# Mutating a nanobody against corrinoid adenosyltransferase

The target is a bacterial corrinoid adenosyltransferase: MFYTGKGDNGTTSTFGSCDQRISKSSAVTEALGTLDEVNSFLGVVKMHTRAREMFVSGTEGTLFELVDAVQQNLFIVQAEVAGADKHIEEGKVVEIETLINAIEADLPPIKSFFVSGGTELTALVDFARTLSRRAERRVVAVTEEADTARGESPERVQKISKYTLAYLNRLSSLLYAIARQVNHKSGITEEQPHY

The starting nanobody, numbered sequentially rather than by an antibody scheme: QVQLQESGGGLVQAGGSLRLSCTTSGFRSKPPSASWFRQAPGEEREFVGAINWDVDSTDYADSVKGRFTISRDNAKNTFYLQMNSLKTEDTAVYYCAKPRLFSGGRSPSEFDYWGQGTQVTVSS

Here is the predicted structure of the unmutated complex.
């Protein structure tokens, strides 16, 4: 059954609140919705990498494998935000930092903003980047709501690991780097905005 | 063809030192990291140590910390494992390993490329 009607009154359920409904507009609900959006859109990005093998600079892995790994890590983030006892480990933050550095080492210096696009894949990756930034802000809002709730109702604290926040922060930088790499490897000269 | 080849193993007395080499070829780029594992007879492969020079991350198994050091020579595409103060418990086949995409952690299942290994035997 692909729908139930249980969310029709503007509520949804979370992992830690079995059968308990919370508002779809709460910080947790907004974070889960935006995380689901970026994770689902990375599925579109991933399928666009299947047409030909595209390798991530400084590695022996493909762009498909990298996007798939990011999706898996985002499921961990979604579970944590939903209240499960899961989080991103420090090693995952080190991994993403290493990839960003490897990609940047293979690119010309970046000194200005660029108009998004170049190739279709580049445009999709850049859009995923903007979705990841919005999701990050919504997860930060969960921590701010938890801080307020802790002062009023300490037993209702939702805590997000610092490594999870660090990972989300690095994710937009990774997607930015990938977009620049795709254009560079495709022979695209990226354009600055006209003011 | 991606290849990893270990060398420098041998017989050494307890308390001695040995330096292992891992020569890499066929990789698309120079690797920013190195990982070493070992396997004693009848046991599973165990983590020895790893270093990622890009982020200054080091990790050594407790059993070797302070005695073993990983280094590299970029001009030769070679990683080294300097083993000092060797113990009979260090007797094993030593492997270097690399993943396809990430630096990997402590689990052998996170690694895709392995050398054939080099035997280190520490006598009492």
């Amino acid at each position: 059954m692909f729908y139930t009607g249980k969310g029709d009154n503007g509520t949804t359920s979370t992992f830690g609140s079995c059968d308990q409904r919370i508002s779809k507009s709460s910080a947790v609900t907004e974070a889960l919705g935006t995380l689901d959006e970026v994770n689902s859109f990375l599925g579109v990005v991933k399928m666009h990498t299947r047409a030909r093998e595209m390798f991530v600079s400084g590695t022996e892995g493909t762009l498909f494998e990298l996007v798939d790994a990011v999706q898996q890590n985002l499921f961990i983030v979604q579970a944590e935000v939903a209240g499960a006892d899961k989080h991103i480990e420090e090693g995952k933050v080190v991994e993403i930092e290493t990839l960003i550095n490897a990609i940047e080492a293979d690119l010309p210096p970046i000194k200005s903003f660029f108009v998004s696009g170049g190739t279709e894949l580049t445009a999709l990756v850049d859009f995923a980047r903007t979705l990841s930034r919005r999701a990050e802000r919504r997860v930060v809002a969960v921590t701010e709501e938890a801080d307020t709730a802790r002062g009023e109702s300490p037993e209702r604290v939702q805590k997000i690991s610092k490594y999870t926040l660090a990972y989300l922060n690095r994710l937009s930088s990774l997607l930015y780097a990938i977009a620049r790499q795709v254009n560079h490897k495709s022979g695209i000269t990226e354009e600055q905005p006209h003011y | 063809q991606v290849q990893l080849q270990e060398s420098g193993g041998g017989l050494v007395q307890a308390g001695g030192s040995l330096r292992l080499s891992c020569t890499t070829s066929g990789f698309r780029s120079k690797p920013p990291s190195a990982s070493w594992f070992r396997q004693a007879p009848g046991e599973e492969r165990e983590f020895v140590g790893a270093i990622n020079w890009d982020v200054d991350s080091t990790d050594y198994a407790d059993s070797v910390k302070g005695r073993f050091t990983i280094s590299r020579d970029n001009a030769k595409n070679t990683f080294y494992l300097q083993m000092n103060s060797l113990k009979t418990e260090d007797t094993a086949v030593y492997y270097c390993a690399k993943p396809r995409l990430f630096s990997g952690g402590r689990s052998p299942s996170e690694f895709d490329y392995w050398g054939q290994g080099t035997q280190v035997t520490v006598s009492s």

Every structure and binding outcome described here is computed, not measured.

## CDR3 and CDR1 at the target surface

Candidate 1. Binder Ser103, in CDR3, has no lasting contact with the target. What follows from mutating serine 103 to threonine?

Prediction: The mutation is predicted to be tolerated, and the starting design remains the baseline. Threonine only grazes target Thr98, probably too lightly to matter.

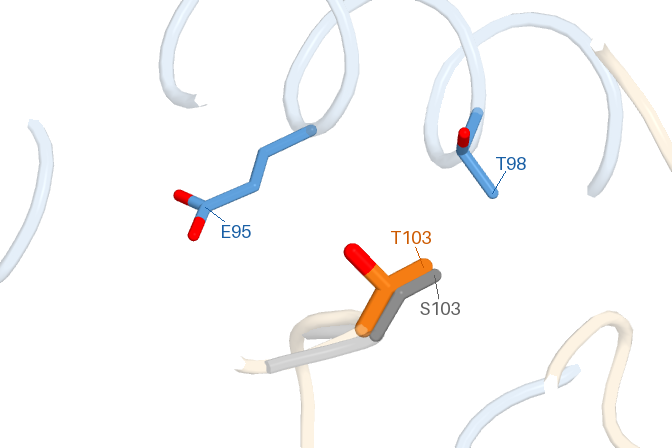
Serine 103 to threonine near target Glu95 and Thr98, with the old side chain gray, the new one orange and target residues blue. These views use one predicted model apiece and draw its polar contacts as dashes; the text counts only contacts that most of the models share.

Candidate 2. Binder Arg100 forms backbone hydrogen bonds with target Glu60 and Gly61, rests against Glu60 and makes a salt bridge with Glu65. How does arginine 100 to serine fare?

Prediction: Predicted affinity decreases, and the model cannot place the binder reliably. Serine is probably too short to reach target Glu65. Arginine stays.

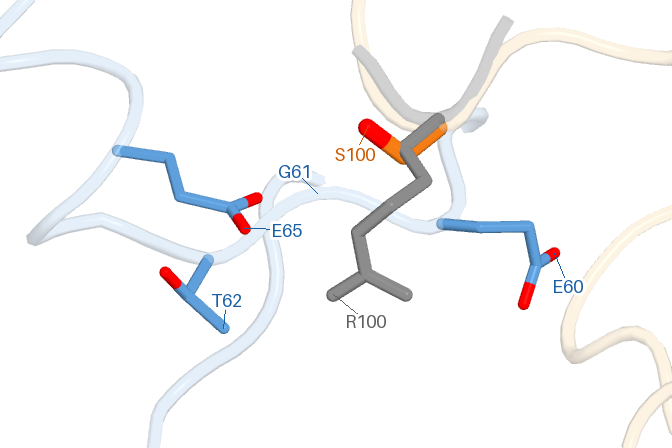
Arginine 100 to serine, with target Glu60, Gly61 and Glu65.

Candidate 3. Given the same contacts with target Glu60, Gly61 and Glu65, what about arginine 100 to histidine?

Prediction: Predicted affinity holds level, so the baseline stands. Histidine keeps the backbone bonds, lies against target Glu60 and Gly61 and hydrogen-bonds to Glu65, while binder Pro32 settles against target Thr98. A hydrogen bond can apparently stand in for the salt bridge.

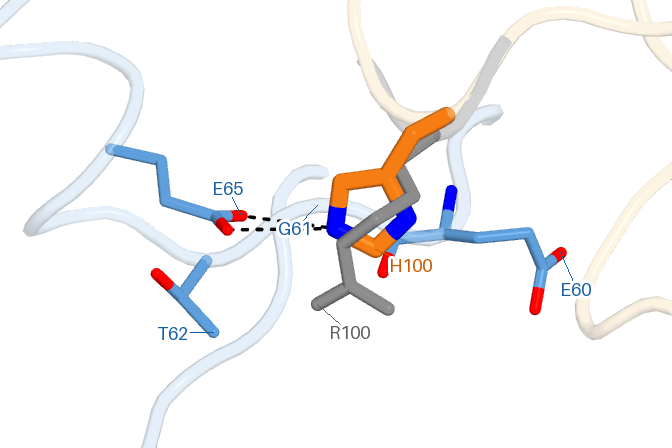
Arginine 100 to histidine, with target Glu60, Gly61 and Glu65.

Candidate 4. In CDR1, binder Phe27 leans on target Glu60. What does phenylalanine 27 to glycine do?

Prediction: It is predicted to diminish binding and is dropped. No dependable complex emerges. Glycine offers Glu60 no side chain and may also loosen the binder's loop.

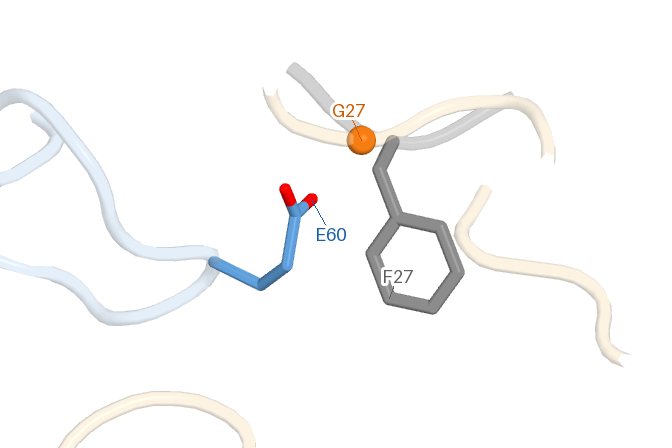
Phenylalanine 27 to glycine near target Glu60, with the variant overlaid on the earlier pose.

Candidate 5. Binder Arg28 touches target Phe55 and Glu60, and its backbone hydrogen-bonds to Glu60. What is expected of arginine 28 to tyrosine?

Prediction: This is predicted to be severely damaging, and arginine is retained. The binder's placement becomes uncertain. A rigid, neutral ring may be a poor substitute for a flexible, positive side chain beside a glutamate.

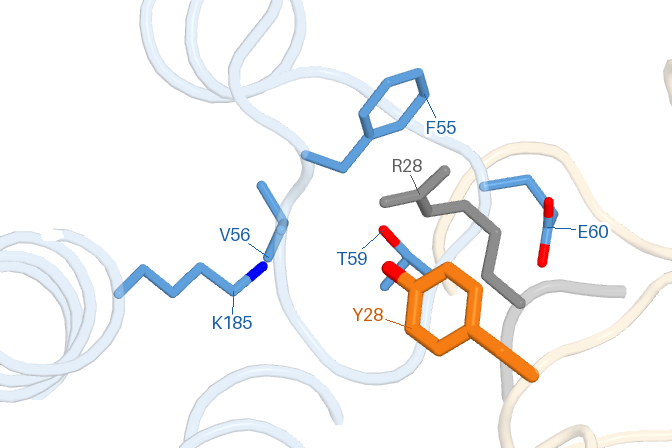
Arginine 28 to tyrosine near target Phe55 and Glu60, with the variant overlaid on the earlier pose.

Candidate 6. Binder Arg100 still links the target's Glu60 loop with Glu65. What happens on mutating arginine 100 to tyrosine?

Prediction: By the model, the candidate is less likely to bind, and it is set aside without a trustworthy pose. Since histidine fits, tyrosine's larger ring may crowd the site or misplace its polar group.

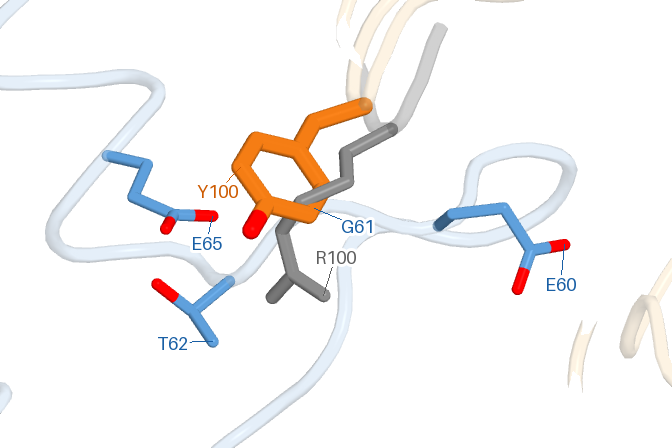
Arginine 100 to tyrosine, with target Glu60, Gly61 and Glu65.

Candidate 7. Binder Ser29 sits against target Gly58 and hydrogen-bonds to its backbone. How does serine 29 to glutamine compare?

Prediction: The modelled interface deteriorates, leaving no well-defined arrangement, so serine stays. In this baseline, where the position lies close to the target loop, a longer side chain may be hard to accommodate.

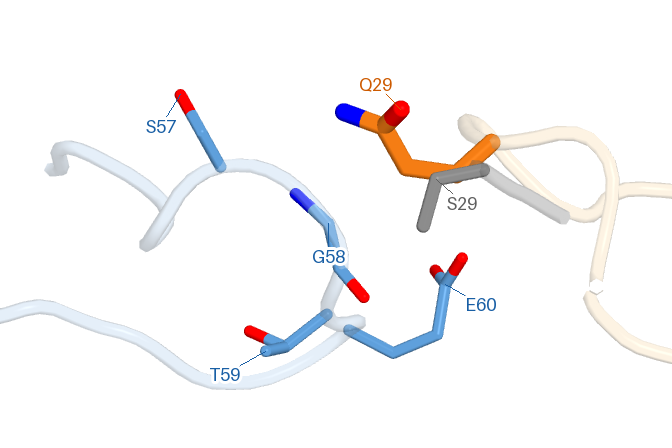
Serine 29 to glutamine, with target Ser57 through Glu60.

Candidate 8. Starting from that same contact with target Gly58, what about serine 29 to threonine?

Prediction: Threonine is predicted to be tolerated, though it does not displace the baseline. It still touches target Gly58, but its hydrogen bonds go to Glu60. For a small polar residue, one partner seems to compensate for the other.

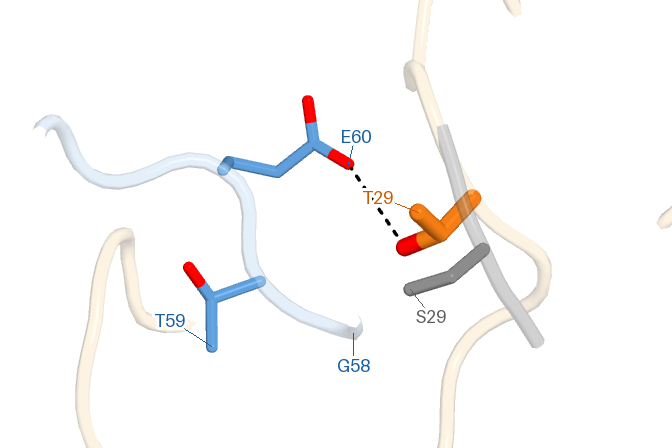
Serine 29 to threonine, with target Gly58, Thr59 and Glu60.

## Around the target's Thr98 helix

Candidate 9. Binder Phe102, in CDR3, contacts target Leu66, Ala69, Glu95 and Leu99. What is the effect of phenylalanine 102 to proline?

Prediction: Predicted affinity increases greatly, and this becomes the baseline. Proline nestles against target Thr59, Thr98 and Leu99, and the backbone of binder Gly104 gains a hydrogen bond to target Glu95. The compact, rigid ring may shape CDR3 to suit the helix, apparently outweighing a new approach of like charges between binder Glu110 and target Glu95.

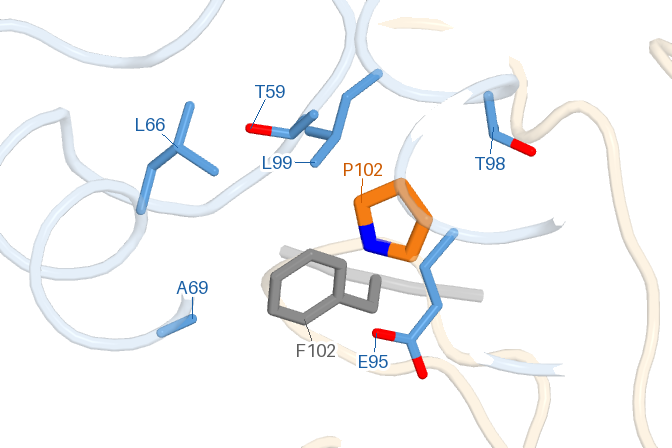
Phenylalanine 102 to proline, with target Thr59, Leu66, Ala69, Glu95, Thr98 and Leu99.

Candidate 10. Binder Pro32, in CDR1, just brushes target Thr98. What comes of proline 32 to asparagine?

Prediction: The mutation is predicted to be advantageous and joins the baseline. Asparagine makes no persistent target contact, but binder Asp54 now meets target Thr98 and forms a backbone hydrogen bond to Asn101. The benefit is probably indirect, through the seating of CDR2.

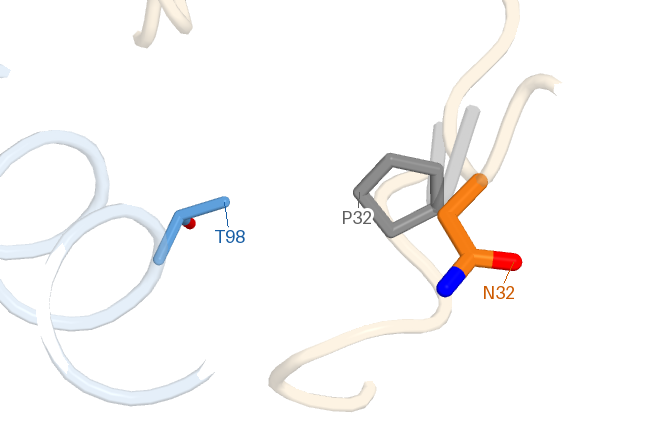
Proline 32 to asparagine, with target Thr98.

Candidate 11. Binder Pro102 touches target Thr59, Thr98 and Leu99. With Asn32 in the binder, what does reverting proline 102 to phenylalanine do?

Prediction: The reversal is predicted to diminish binding, so proline stays. Phenylalanine regains its former contacts and binder Leu101 reaches target Val56. Target Glu95 is no longer near binder Glu110, but it loses its bond to binder Gly104, which may matter more.

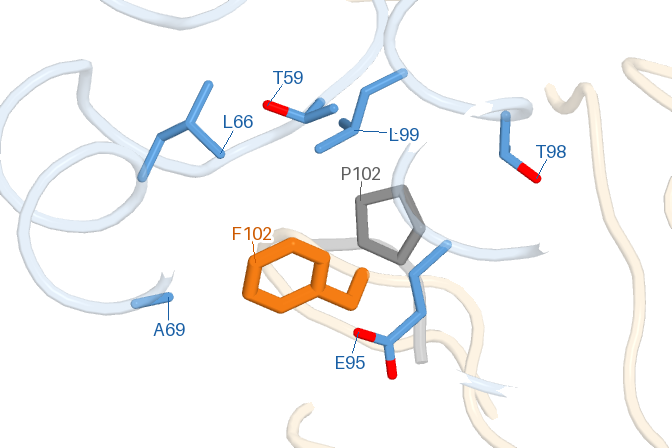
Proline 102 to phenylalanine, with target Thr59, Leu66, Glu95 and Leu99.

Candidate 12. Binder Trp53, in CDR2, has no stable partner on the target. How does tryptophan 53 to leucine fare?

Prediction: It is predicted to boost binding and is carried forward. Leucine has no stable partner either, and binder Ser29 loses its hydrogen bond and close fit to target Gly58. The contacts do not explain the gain.

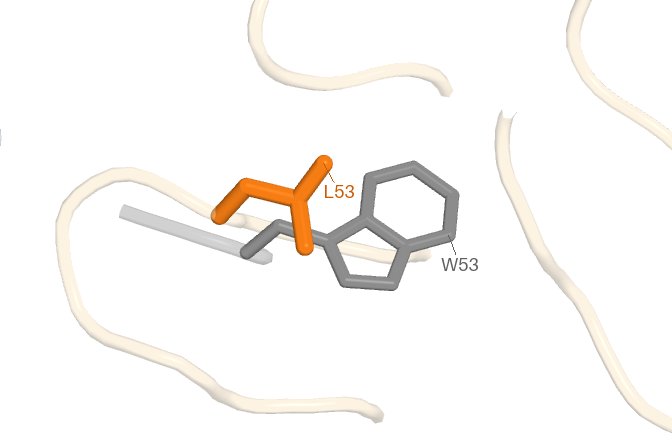
Tryptophan 53 to leucine, with no target residue near enough to draw.

## CDR1 and CDR3 across the target's loop and helix

Candidate 13. Binder Ser29 now only skims target Gly58 and Glu60. What does serine 29 to glutamine do in this setting?

Prediction: Predicted affinity is essentially unchanged, and so is the baseline. Glutamine hydrogen-bonds to target Asp106, and binder Val2 meets target Glu60. The mutation that was damaging in candidate 7 may have more room now that the position is less engaged with target Gly58.

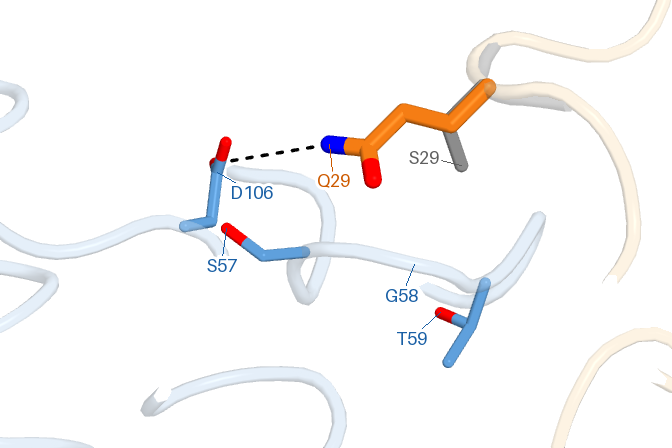
Serine 29 to glutamine, with target Gly58 and Asp106.

Candidate 14. Binder Gly104 bonds through its backbone to target Glu95. What results from glycine 104 to histidine?

Prediction: By the model, binding is about as likely as before, and glycine stays. Histidine preserves the bond and lies against target Gly91, Val94 and Glu95, while binder Val2 touches target Glu60. The added contact may only offset the cost of burying a polar ring.

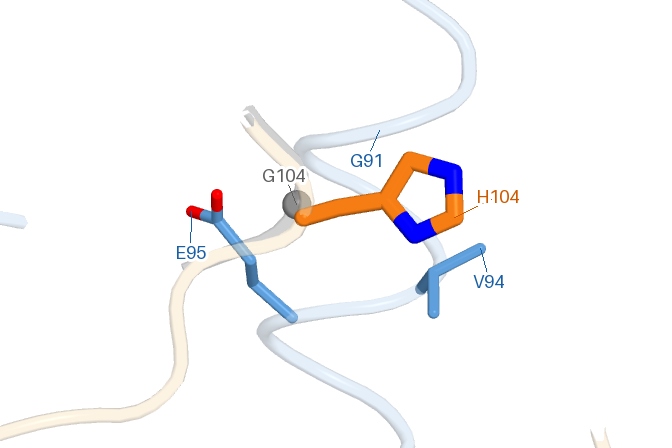
Glycine 104 to histidine, with target Gly91, Val94 and Glu95.

Candidate 15. Binder Pro102 still rests on target Thr59, Thr98 and Leu99. With Leu53 also in the binder, what about proline 102 to phenylalanine?

Prediction: The modelled interface deteriorates, and proline is kept. The contact changes of candidate 11 recur, and binder Val2 also meets target Glu60. This supports the inference that loop shape and the bond from binder Gly104 count for more than aromatic bulk.

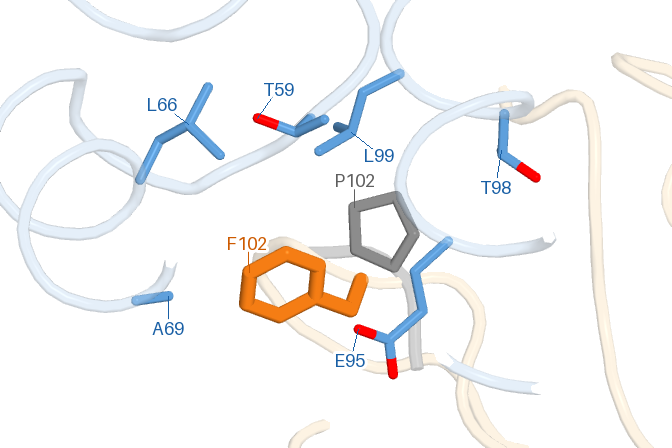
Proline 102 to phenylalanine, with target Leu66, Ala69, Glu95 and Thr98.

Candidate 16. Binder Arg28 lies against target Phe55 and Glu60, with a backbone bond to the latter. How does arginine 28 to valine compare?

Prediction: Predicted affinity decreases sharply, so arginine remains. Valine keeps the bond and the contact with target Glu60 but no longer reaches Phe55. Together with the tyrosine result, this suggests a need for arginine's flexible length, its charge or both.

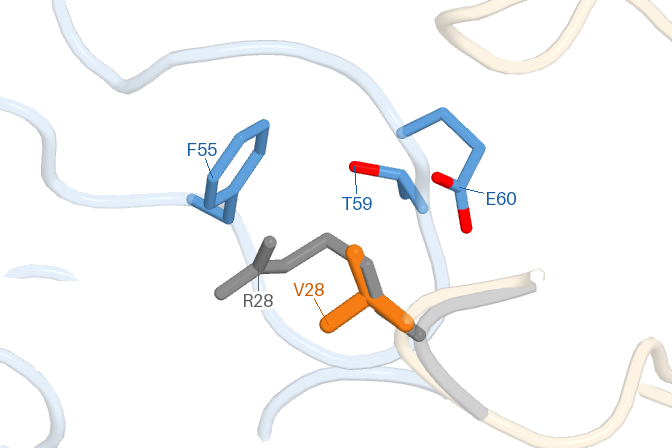
Arginine 28 to valine, with target Phe55, Thr59 and Glu60.

## CDR2 along the target helix

Candidate 17. Binder Asp54 touches target Thr98 and makes a backbone hydrogen bond to Asn101. What follows from aspartate 54 to glutamine?

Prediction: The mutation is predicted to be tolerated, with no change of baseline. Glutamine keeps those interactions and also rests against target Asn101 and Ala102. The backbone bond, available to either residue, may matter more than charge.

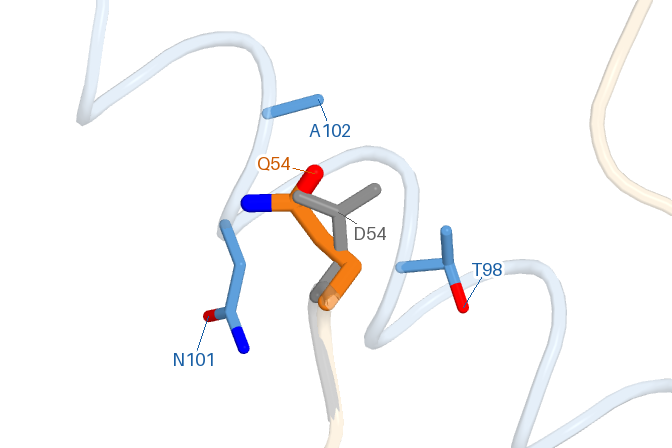
Aspartate 54 to glutamine, with target Thr98, Asn101 and Ala102.

Candidate 18. Binder Val55 sits against target Glu97. What is the effect of valine 55 to glycine?

Prediction: The candidate is far less likely to bind, by the model, and is dropped. Glycine loses hold of the target. Binder Asn52 and Asp54 also give up their contacts with target Thr98, and Asp54 its bond to target Asn101, although binder Leu53 now meets Thr98. Valine probably steadies CDR2 against the helix.

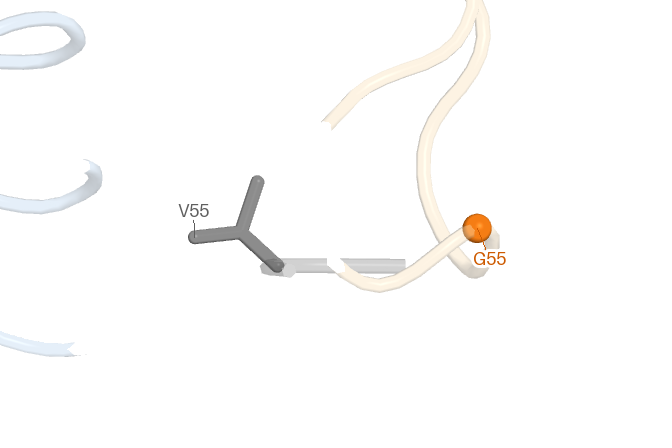
Valine 55 to glycine, with the old binder overlaid on the new pose and no target residue near enough to draw.

## The whole interface

The best design is candidate 12, with predicted binding far better than at the start. It combines phenylalanine 102 to proline, proline 32 to asparagine and tryptophan 53 to leucine.

Its sequence is: QVQLQESGGGLVQAGGSLRLSCTTSGFRSKPNSASWFRQAPGEEREFVGAINLDVDSTDYADSVKGRFTISRDNAKNTFYLQMNSLKTEDTAVYYCAKPRLPSGGRSPSEFDYWGQGTQVTVSS

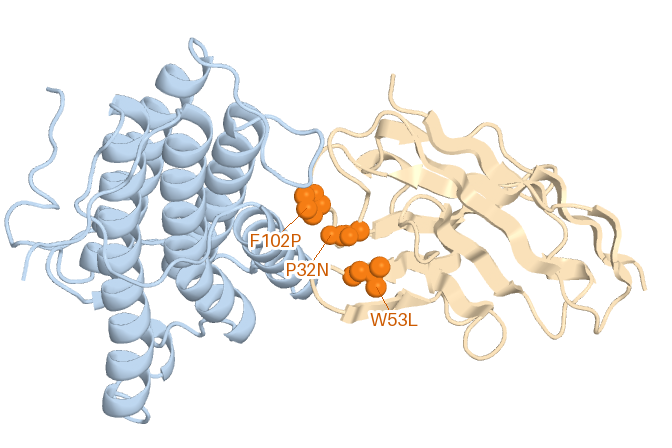
The final complex, with the target pale blue, the binder pale orange and side chains that differ from the start as orange spheres.

The predictions favor a binder that holds both the target's Glu60 loop and its Thr98 helix. At the loop, they favor binder Phe27 for packing, a long, positive Arg28, and arginine or histidine at 100 to bond with target Glu65. Binder Leu101 and Tyr113 add packing there, and Asn52 bonds to the helix, though these remain untested.

At the helix, the predictions favor a compact proline at binder position 102, valine at 55, and backbone hydrogen bonds from 54 and 104, where larger side chains bring no clear gain. Binder Asn32 and Leu53 are preferred despite lacking lasting target contacts, and tolerance at 29 depends on the surrounding design. The choices to avoid, by the model, are glycine at 27 or 55, tyrosine or valine at 28, serine or tyrosine at 100, and phenylalanine at 102.